# A nanobody against a Pseudomonas helix-turn-helix protein

Our target was a DNA-binding, helix-turn-helix domain-containing protein from the Pseudomonas syringae group, possibly just one domain of it.

Target sequence: MPGRMPELQAAPDLGTHEMNAIITALKATHGNIRLAAKQLNVSRGGLYNKMNRFGLSADEFRSGPEC

Starting nanobody: QVQLVESGGGLVQAGGSLRLSCAASGRISLGYVLGWFRQAPGKEREIVGAIQWNNGNTYYADSVRGRVTISRDYAQNTVYLQMNSLKPEDTAVYYCAAAWLTLDMSRLTASDVKYWGQGTQVTVSS

Predicted structure:
């Protein structure tokens, strides 16, 4: 196809992959850190430490009208 | 908790350039993607492009690819949209948006957006 090229995005780094997994778990559990840690198979304290590093707060995952 | 305020819209002739700014109030989590959507009259909001706050990686929709650049300024909590080679079909209300990061920003839609700005009008005359 002339004049059209696929857009090349930078591959996500390991930190972005880790952050995505944490965000996905927090969305699924509506900010319940204990349940999110269980889904990720990590300790609650370990998850809390990673959340602090990334600036993630459980309150930001409380559901609004639609998730 | 994040408020987004756009500025920089206006009237510009085709072929011209315009720079939009979006100032965020509050702390921007490393887990956010900030970006720009636009809505022309009678059309749905569509993504223009986005930038991952944590690493600066960008995505641009095909309709604007090569004509726009998104950048960020950590010190000012601000995201910019530089638009060049503007066309009349770029006429729209442009909205700053924040969403949780995704591994594939090309899949972002308006339904993924957590925080919207108020919008700023861009009008491109022929």
């Amino acid at each position: 196809m002339p004049g059209r090229m696929p857009e090349l995005q930078a591959a996500p780094d390991l930190g972005t992959h880790e952050m995505n997994a944490i965000i996905t778990a927090l969305k699924a559990t509506h900010g319940n850190i204990r349940l999110a840690a269980k889904q990720l198979n990590v300790s609650r304290g370990g998850l809390y430490n990673k959340m602090n590093r990334f600036g993630l707060s459980a309150d930001e995952f409380r559901s609004g009208p639609e998730c | 908790q994040v408020q987004l305020v756009e500025s920089g819209g206006g009237l510009v002739q085709a072929g011209g350039s315009l720079r939009l700014s979006c100032a965020a109030s509050g702390r921007i989590s490393l887990g956010y993607v900030l970006g720009w959507f636009r809505q022309a009259p009678g059309k749905e909001r569509e993504i223009v492009g986005a930038i991952q706050w944590n690493n600066g990686n960008t995505y641009y929709a095909d309709s604007v690819r090569g004509r726009v650049t998104i950048s960020r300024d950590y010190a000012q909590n601000t995201v910019y949209l530089q638009m060049n080679s503007l066309k009349p079909e770029d006429t729209a209300v442009y909205y700053c948006a924040a969403a949780w990061l995704t591994l594939d920003m090309s899949r972002l839609t308006a339904s993924d957006v957590k925080y919207w700005g108020q919008g700023t009008q861009v009008t491109v005359s022929s």

The site on the target was largely helical, taking in Thr16, Met19, Asn20, Ile23, Phe54 and Glu60, with loop residues such as Pro12 and Leu56 alongside. Numbering ran sequentially along each chain, without an antibody scheme.

Every structure and binding outcome here was predicted by computer, and none was measured. In each round, a script made substitutions in the best nanobody so far, which we'll call the reference.

## Round 1: Gln52Arg + Asn54Leu

A note on Gln52Arg + Asn54Leu: predicted binding went down sharply. In the binder's CDR2, Gln52 had grazed target Thr16, while Asn54 had hydrogen-bonded to that threonine and rested against target Met19. Leucine's side chain cannot make such a bond, but the variant had no reliable placement, so the cause stayed open.

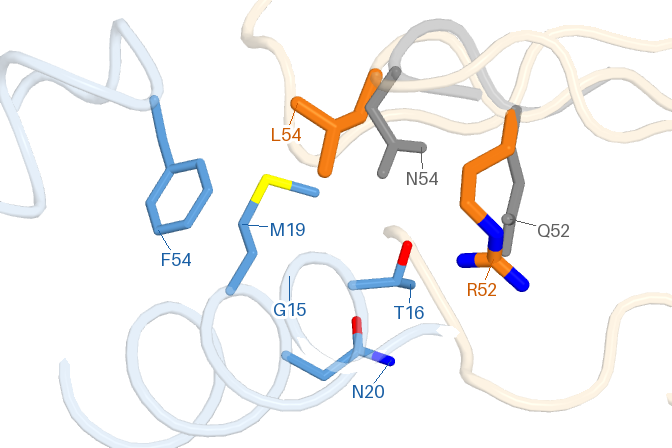
Gln52Arg + Asn54Leu near target Thr16 and Met19, with old side chains in gray, new ones in orange and target residues in blue. These views use one predicted model apiece and draw its polar contacts as dashes; the text follows the consensus of the predictions, so the two can differ.

## Round 2: Tyr59Asn + Leu103Val

For this binder, Tyr59Asn + Leu103Val greatly hindered predicted binding. Tyr59 had made no consistent contact, but Leu103, in CDR3, had nestled among target Pro12, Thr16, His17 and Asn20. No convincing complex emerged. Perhaps the shorter valine could not span that patch, though either substitution could have been responsible.

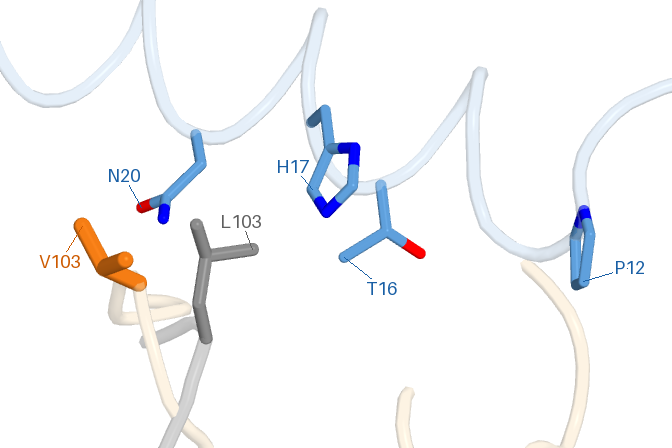
Leu103Val beside target Pro12, Thr16, His17 and Asn20.

## Round 3: Tyr32Met + Asn54Leu

Looking at Tyr32Met + Asn54Leu, the computed verdict was unfavorable. Tyr32, in CDR1, had hydrogen-bonded to target Glu60, as Asn54 had to target Thr16. Both polar groups gave way to hydrophobic ones, but the variant's position was too uncertain to show which change mattered.

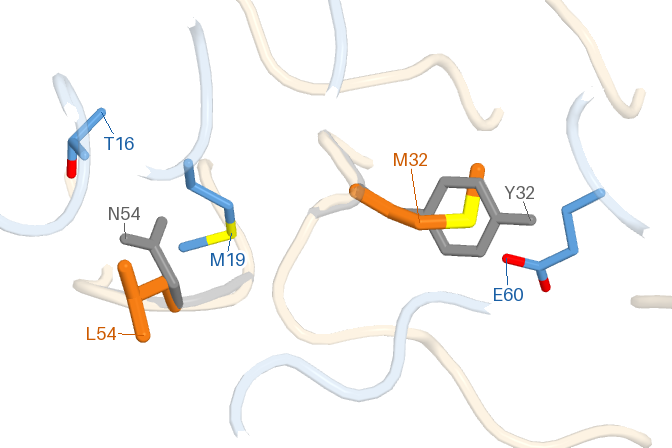
Tyr32Met + Asn54Leu, overlaid on the reference pose, near target Thr16, Met19 and Glu60.

## Round 4: Ser29Lys + Trp100Lys

With Ser29Lys + Trp100Lys, predicted binding went down. The binder's Ser29 had hydrogen-bonded to the backbone of target Phe54 and Gly55. Its Trp100, in CDR3, had lain against target Ile23, Lys27, Leu56, Glu60 and Phe61. The variant found no dependable fit, plausibly because a slender, charged lysine made a poor substitute for a broad ring on that largely hydrophobic surface.

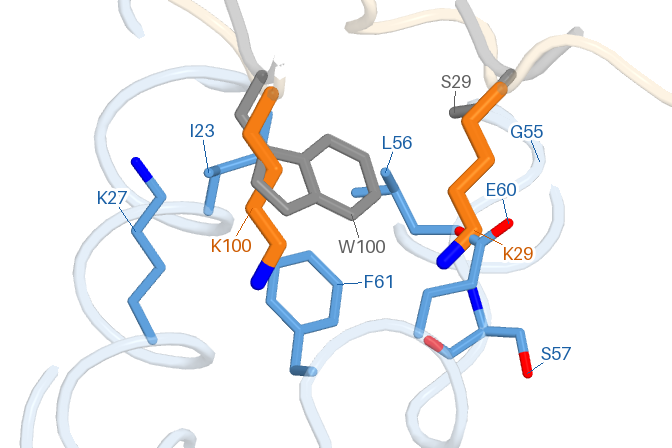
Ser29Lys + Trp100Lys, overlaid on the reference pose, with target Ile23, Lys27, Gly55, Leu56, Glu60 and Phe61.

## Round 5: Tyr59Lys + Met105Tyr

For this nanobody, Tyr59Lys + Met105Tyr was predicted to hinder binding. Neither position, in CDR2 and CDR3 respectively, held a steady contact before or after. Elsewhere, binder Gln52 gained a hydrogen bond to target Thr16, while binder Leu101 came away from target Asn20 and Ile23. That lost packing may have outweighed the new bond.

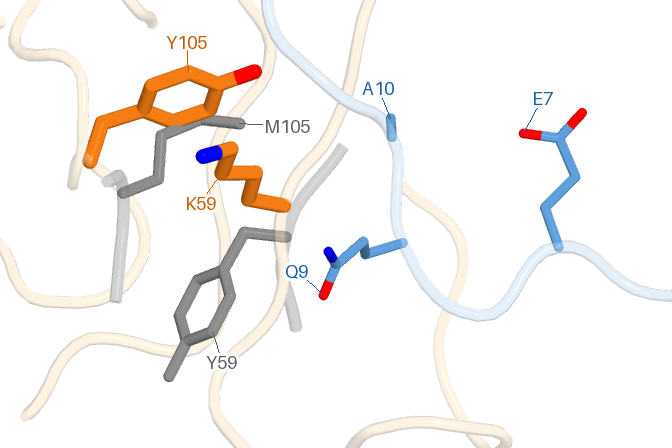
Tyr59Lys + Met105Tyr with target Glu7, Gln9 and Ala10.

## Round 6: Tyr32Leu + Leu103Gln

On Tyr32Leu + Leu103Gln, the modelled verdict was unfavorable. Binder position 32 gave up the hydroxyl suited to target Glu60, and position 103 put a polar amide where leucine had packed around target Pro12 and His17. Either might have been costly, and no clear binding mode remained to inspect.

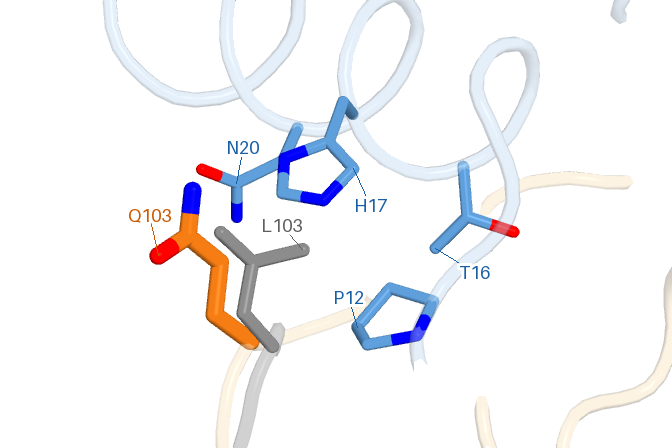
Leu103Gln, overlaid on the reference pose, beside target Pro12, Thr16, His17 and Asn20.

## Round 7: Gly31Val + Gln52Ser

A note on Gly31Val + Gln52Ser: expected binding fell. Gly31, in CDR1, had just brushed target Met19, Ile23, Phe54 and Leu56, and binder Gln52 had lightly touched target Thr16. The variant could not be placed confidently. A branched valine may have crowded a spot where the backbone already ran close to the target.

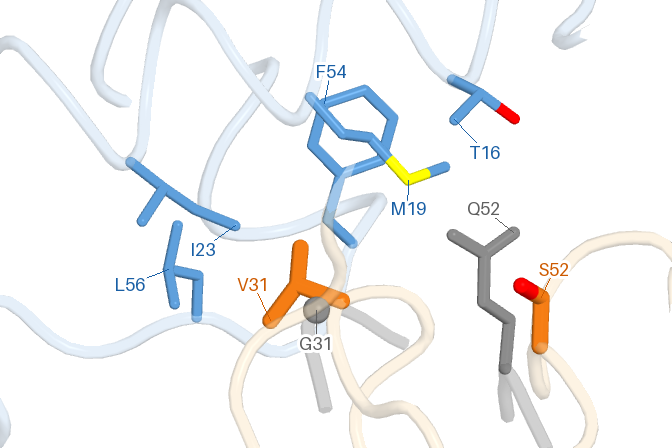
Gly31Val + Gln52Ser with target Thr16, Met19, Ile23, Phe54 and Leu56.

## Round 8: Gly31Ser + Asn57Thr

For this binder, Gly31Ser + Asn57Thr hindered predicted binding. Asn57, in CDR2, had no regular partner on the target, so suspicion fell on the glycine. Even a small serine might have been unwelcome beside target Ile23 and Leu56, although no trustworthy pose confirmed it. The starting nanobody remained the reference.

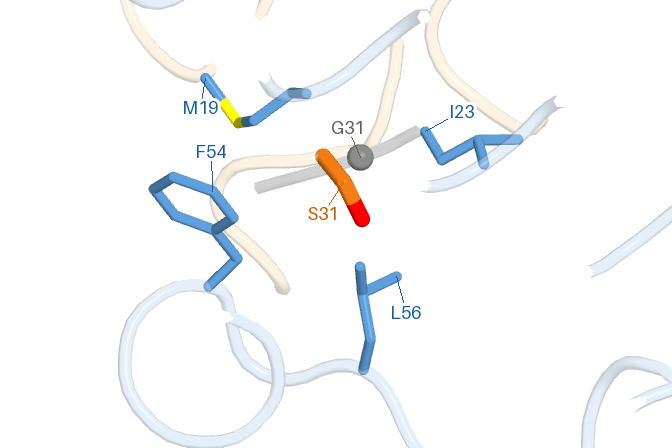
Gly31Ser beside target Met19, Ile23, Phe54 and Leu56.

## Round 9: Gln52Arg + Arg107Lys

Looking at Gln52Arg + Arg107Lys, the predicted verdict was favorable, and both were carried forward. Arg52 packed against target Thr16, which glutamine had only grazed, while position 107, in CDR3, made no lasting contact either way.

Binder Asp104 and the backbone of binder Met105 gained hydrogen bonds to target Gln9, and binder Leu101 traded target Met19 and Ile23 for Thr16. Arginine's reach may have helped, but it had also featured in the first round's loss, so its company evidently mattered.

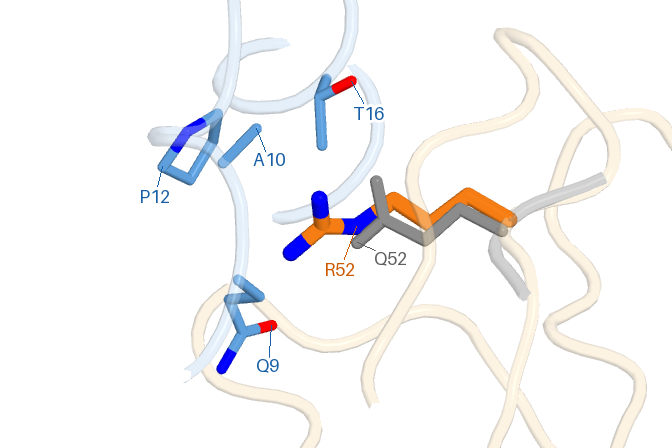
Gln52Arg with target Gln9, Ala10, Pro12 and Thr16.

## Round 10: Leu103Thr + Lys114Leu

With Leu103Thr + Lys114Leu, computed binding dropped steeply. Lys114, in CDR3, had lain against target Glu60 and hydrogen-bonded to its backbone. Leucine offered neither a side-chain donor nor a positive charge, and threonine at 103 brought less hydrocarbon to the patch around target Pro12. Both losses were plausible causes, but the variant had no well-defined pose.

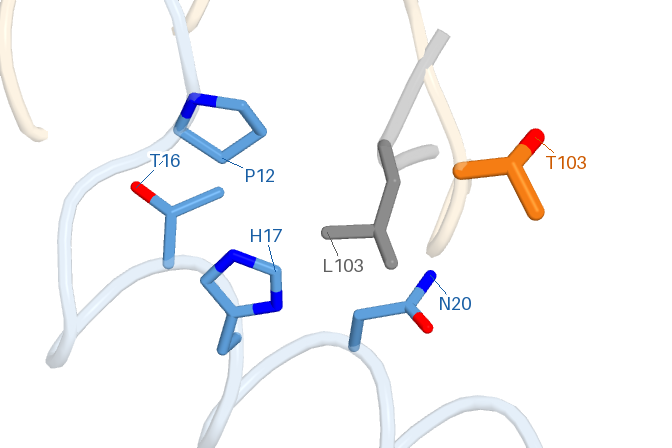
Leu103Thr, overlaid on the reference pose, beside target Pro12, Thr16, His17 and Asn20.

## Round 11: Val33Thr + Asn54Leu

For this binder, Val33Thr + Asn54Leu helped predicted binding and gave us a new reference. Leu54 gave up the hydrogen bond to target Thr16 but stayed against target Met19, a natural hydrophobic partner. Binder Leu101 regained that methionine as binder Leu30 left it, and binder Asn55 lost a hydrogen bond to target Asp13.

Notice that Arg52 and Leu54, the losing pair of round 1, were now together again. The only differences were Thr33, in CDR1, and Lys107. Neither held the target, suggesting an indirect effect, perhaps on loop shape.

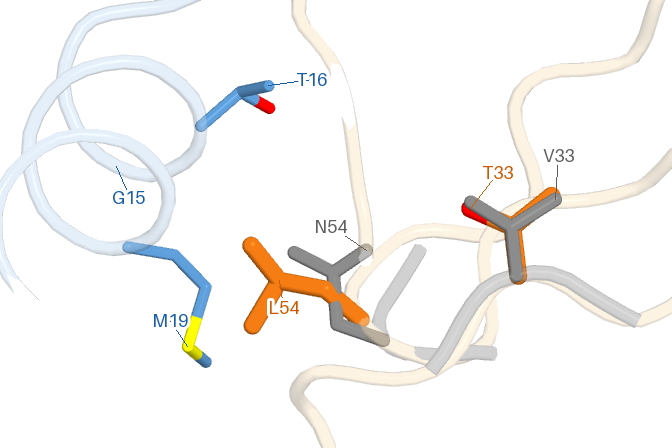
Val33Thr + Asn54Leu with target Gly15, Thr16 and Met19.

## Round 12: Thr33Ile + Arg52Gln

On Thr33Ile + Arg52Gln, the computed verdict was strongly unfavorable. The binder lost the arginine that had leaned on target Thr16, its noncontacting position 33 became hydrophobic again, and no reliable complex formed. This fitted a role for Arg52's reach, Thr33's hydroxyl or both, without separating them.

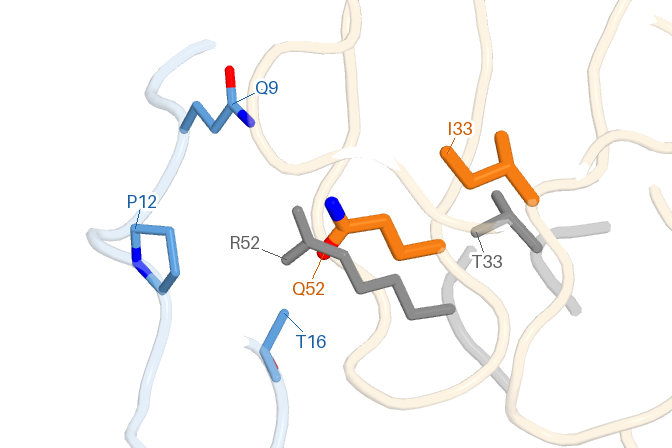
Thr33Ile + Arg52Gln with target Gln9, Pro12 and Thr16.

## Round 13: Tyr32Met + Ala110Pro

A note on Tyr32Met + Ala110Pro: predicted binding went up, and both joined the reference. The tyrosine's hydrogen bond to target Glu60 disappeared, and Met32 made no steady contact in its place. Nor did position 110, in CDR3, before or after. The contacts did not explain this gain. Proline might have stiffened the loop, but it was never tried alone.

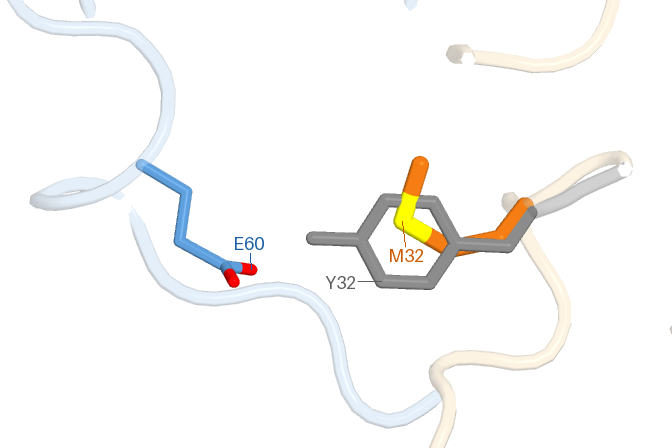
Tyr32Met with target Glu60.

## Round 14: Leu30Ile + Trp100Tyr

For this nanobody, Leu30Ile + Trp100Tyr severely hindered modelled binding. Leu30, in CDR1, had packed against target Phe54 and shared a backbone-to-backbone hydrogen bond with it. Both swaps looked conservative, yet the placement became uncertain. Isoleucine's branching near the backbone may have disturbed that pairing, or tyrosine may have covered too little of the target surface between Ile23 and Phe61.

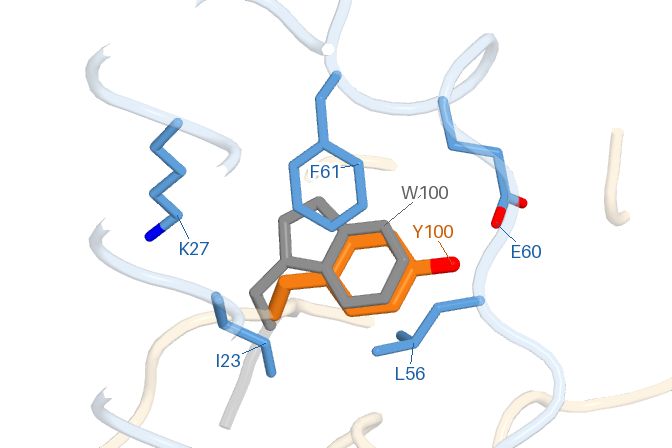
Trp100Tyr, overlaid on the reference pose, with target Ile23, Lys27, Leu56, Glu60 and Phe61.

## Round 15: Gly31Ala + Leu54Pro

Looking at Gly31Ala + Leu54Pro, the predicted verdict was heavily unfavorable. Ala31 packed against target Ile23 and Leu56, which glycine had only skimmed, and Pro54 kept the contact with target Met19. Binder Asn55 even regained its bond to target Asp13.

However, hydrogen bonds were lost from binder Ser29 to the backbone of target Gly55, and from binder Tyr115 to target Glu60. The added methyl or the rigid proline may have nudged the loops out of alignment.

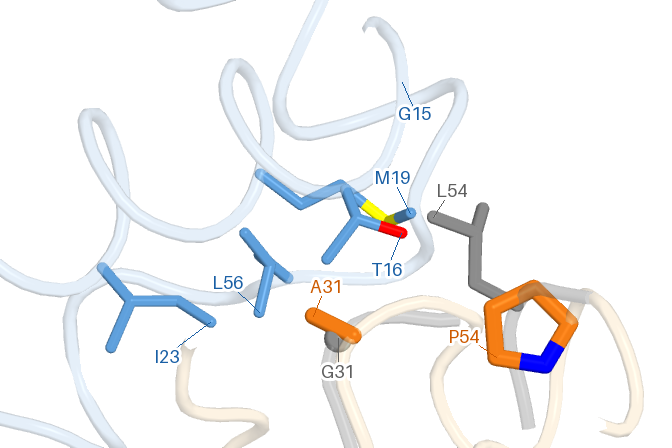
Gly31Ala + Leu54Pro with target Thr16, Met19, Ile23 and Leu56.

## Round 16: Leu54Lys + Leu103Tyr

With Leu54Lys + Leu103Tyr, expected binding fell a long way. A charged side chain replaced the leucine against target Met19, and a bulky ring replaced the one against target Thr16, His17 and Asn20. Burying the charge or accommodating the ring could have been costly, though no credible pose showed which.

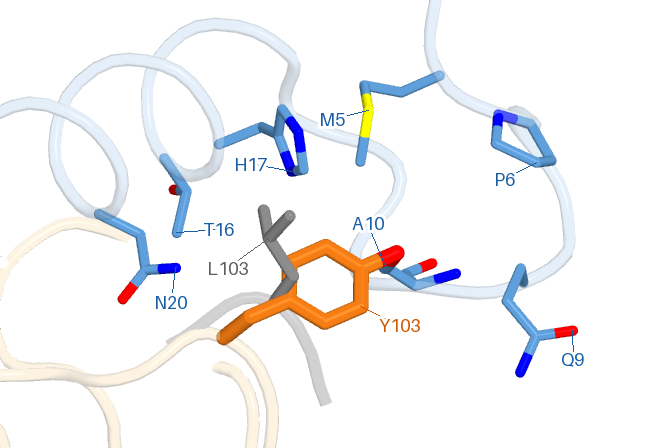
Leu103Tyr with target Met5, Pro6, Gln9, Ala10, Thr16, His17 and Asn20.

## Round 17: Leu30Phe + Gly31Pro

For this binder, Leu30Phe + Gly31Pro was predicted to hinder binding badly. This stretch of CDR1 had run close enough to bond with the backbone of target Phe54. A larger side chain followed by a constrained proline may have prevented that approach, and the variant settled into no clear arrangement.

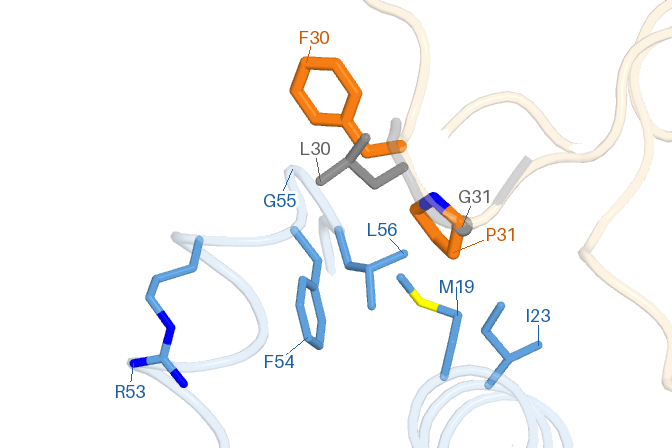
Leu30Phe + Gly31Pro, overlaid on the reference pose, with target Met19, Ile23, Phe54, Gly55 and Leu56.

## Round 18: Asp104Ser + Ser106Gln

On Asp104Ser + Ser106Gln, the computed verdict was strongly unfavorable. In CDR3, Asp104 had hydrogen-bonded to target Gln9, which Ser106 had scarcely reached. Serine may have been too short to keep that bond, or glutamine too large for position 106. The new contacts could not be established.

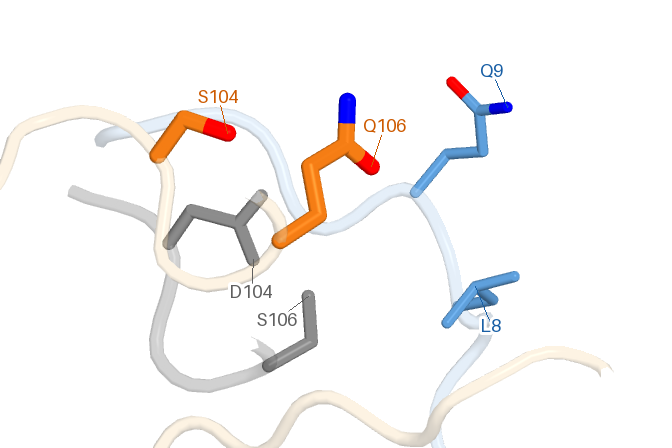
Asp104Ser + Ser106Gln beside target Leu8 and Gln9.

## The final design and what the target wanted

The best design came from round 13. It carried Tyr32Met + Val33Thr + Gln52Arg + Asn54Leu + Arg107Lys + Ala110Pro and was predicted to bind far better than the start, with moderate confidence in its interface.

Final nanobody: QVQLVESGGGLVQAGGSLRLSCAASGRISLGMTLGWFRQAPGKEREIVGAIRWLNGNTYYADSVRGRVTISRDYAQNTVYLQMNSLKPEDTAVYYCAAAWLTLDMSKLTPSDVKYWGQGTQVTVSS

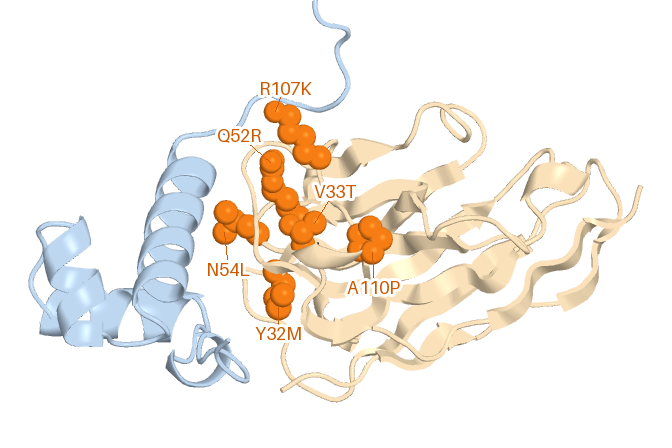
The whole final complex, with the target in pale blue, the binder in pale orange and the side chains that differ from the start as orange spheres.

So what did the predictions favor? Substitutions always came in pairs, so lessons about single positions remained inferences.

In CDR3, they favored hydrophobic packing: a broad Trp100 over target Ile23, Leu56 and Phe61, Leu101 against target Met19, and a medium-sized Leu103 beside target Pro12 and His17. Polar contacts flanked these, with binder Asp104 bonding to target Gln9, and binder Lys114 and Tyr115 to target Glu60.

In CDR1, they favored a close approach to target Phe54 and Gly55, through a hydrogen-bonding Ser29, a hydrophobic Leu30 and a tiny Gly31. In CDR2, they favored a long Arg52 on target Thr16 and a hydrophobic Leu54 on target Met19, a pair that succeeded only alongside binder Thr33 and Lys107.

The things to avoid, by these predictions, were replacing the binder's Gly31, shrinking Trp100, reshaping Leu30, making Leu103 smaller, polar or aromatic, putting lysine or proline at 54, and giving up Asp104 or Lys114.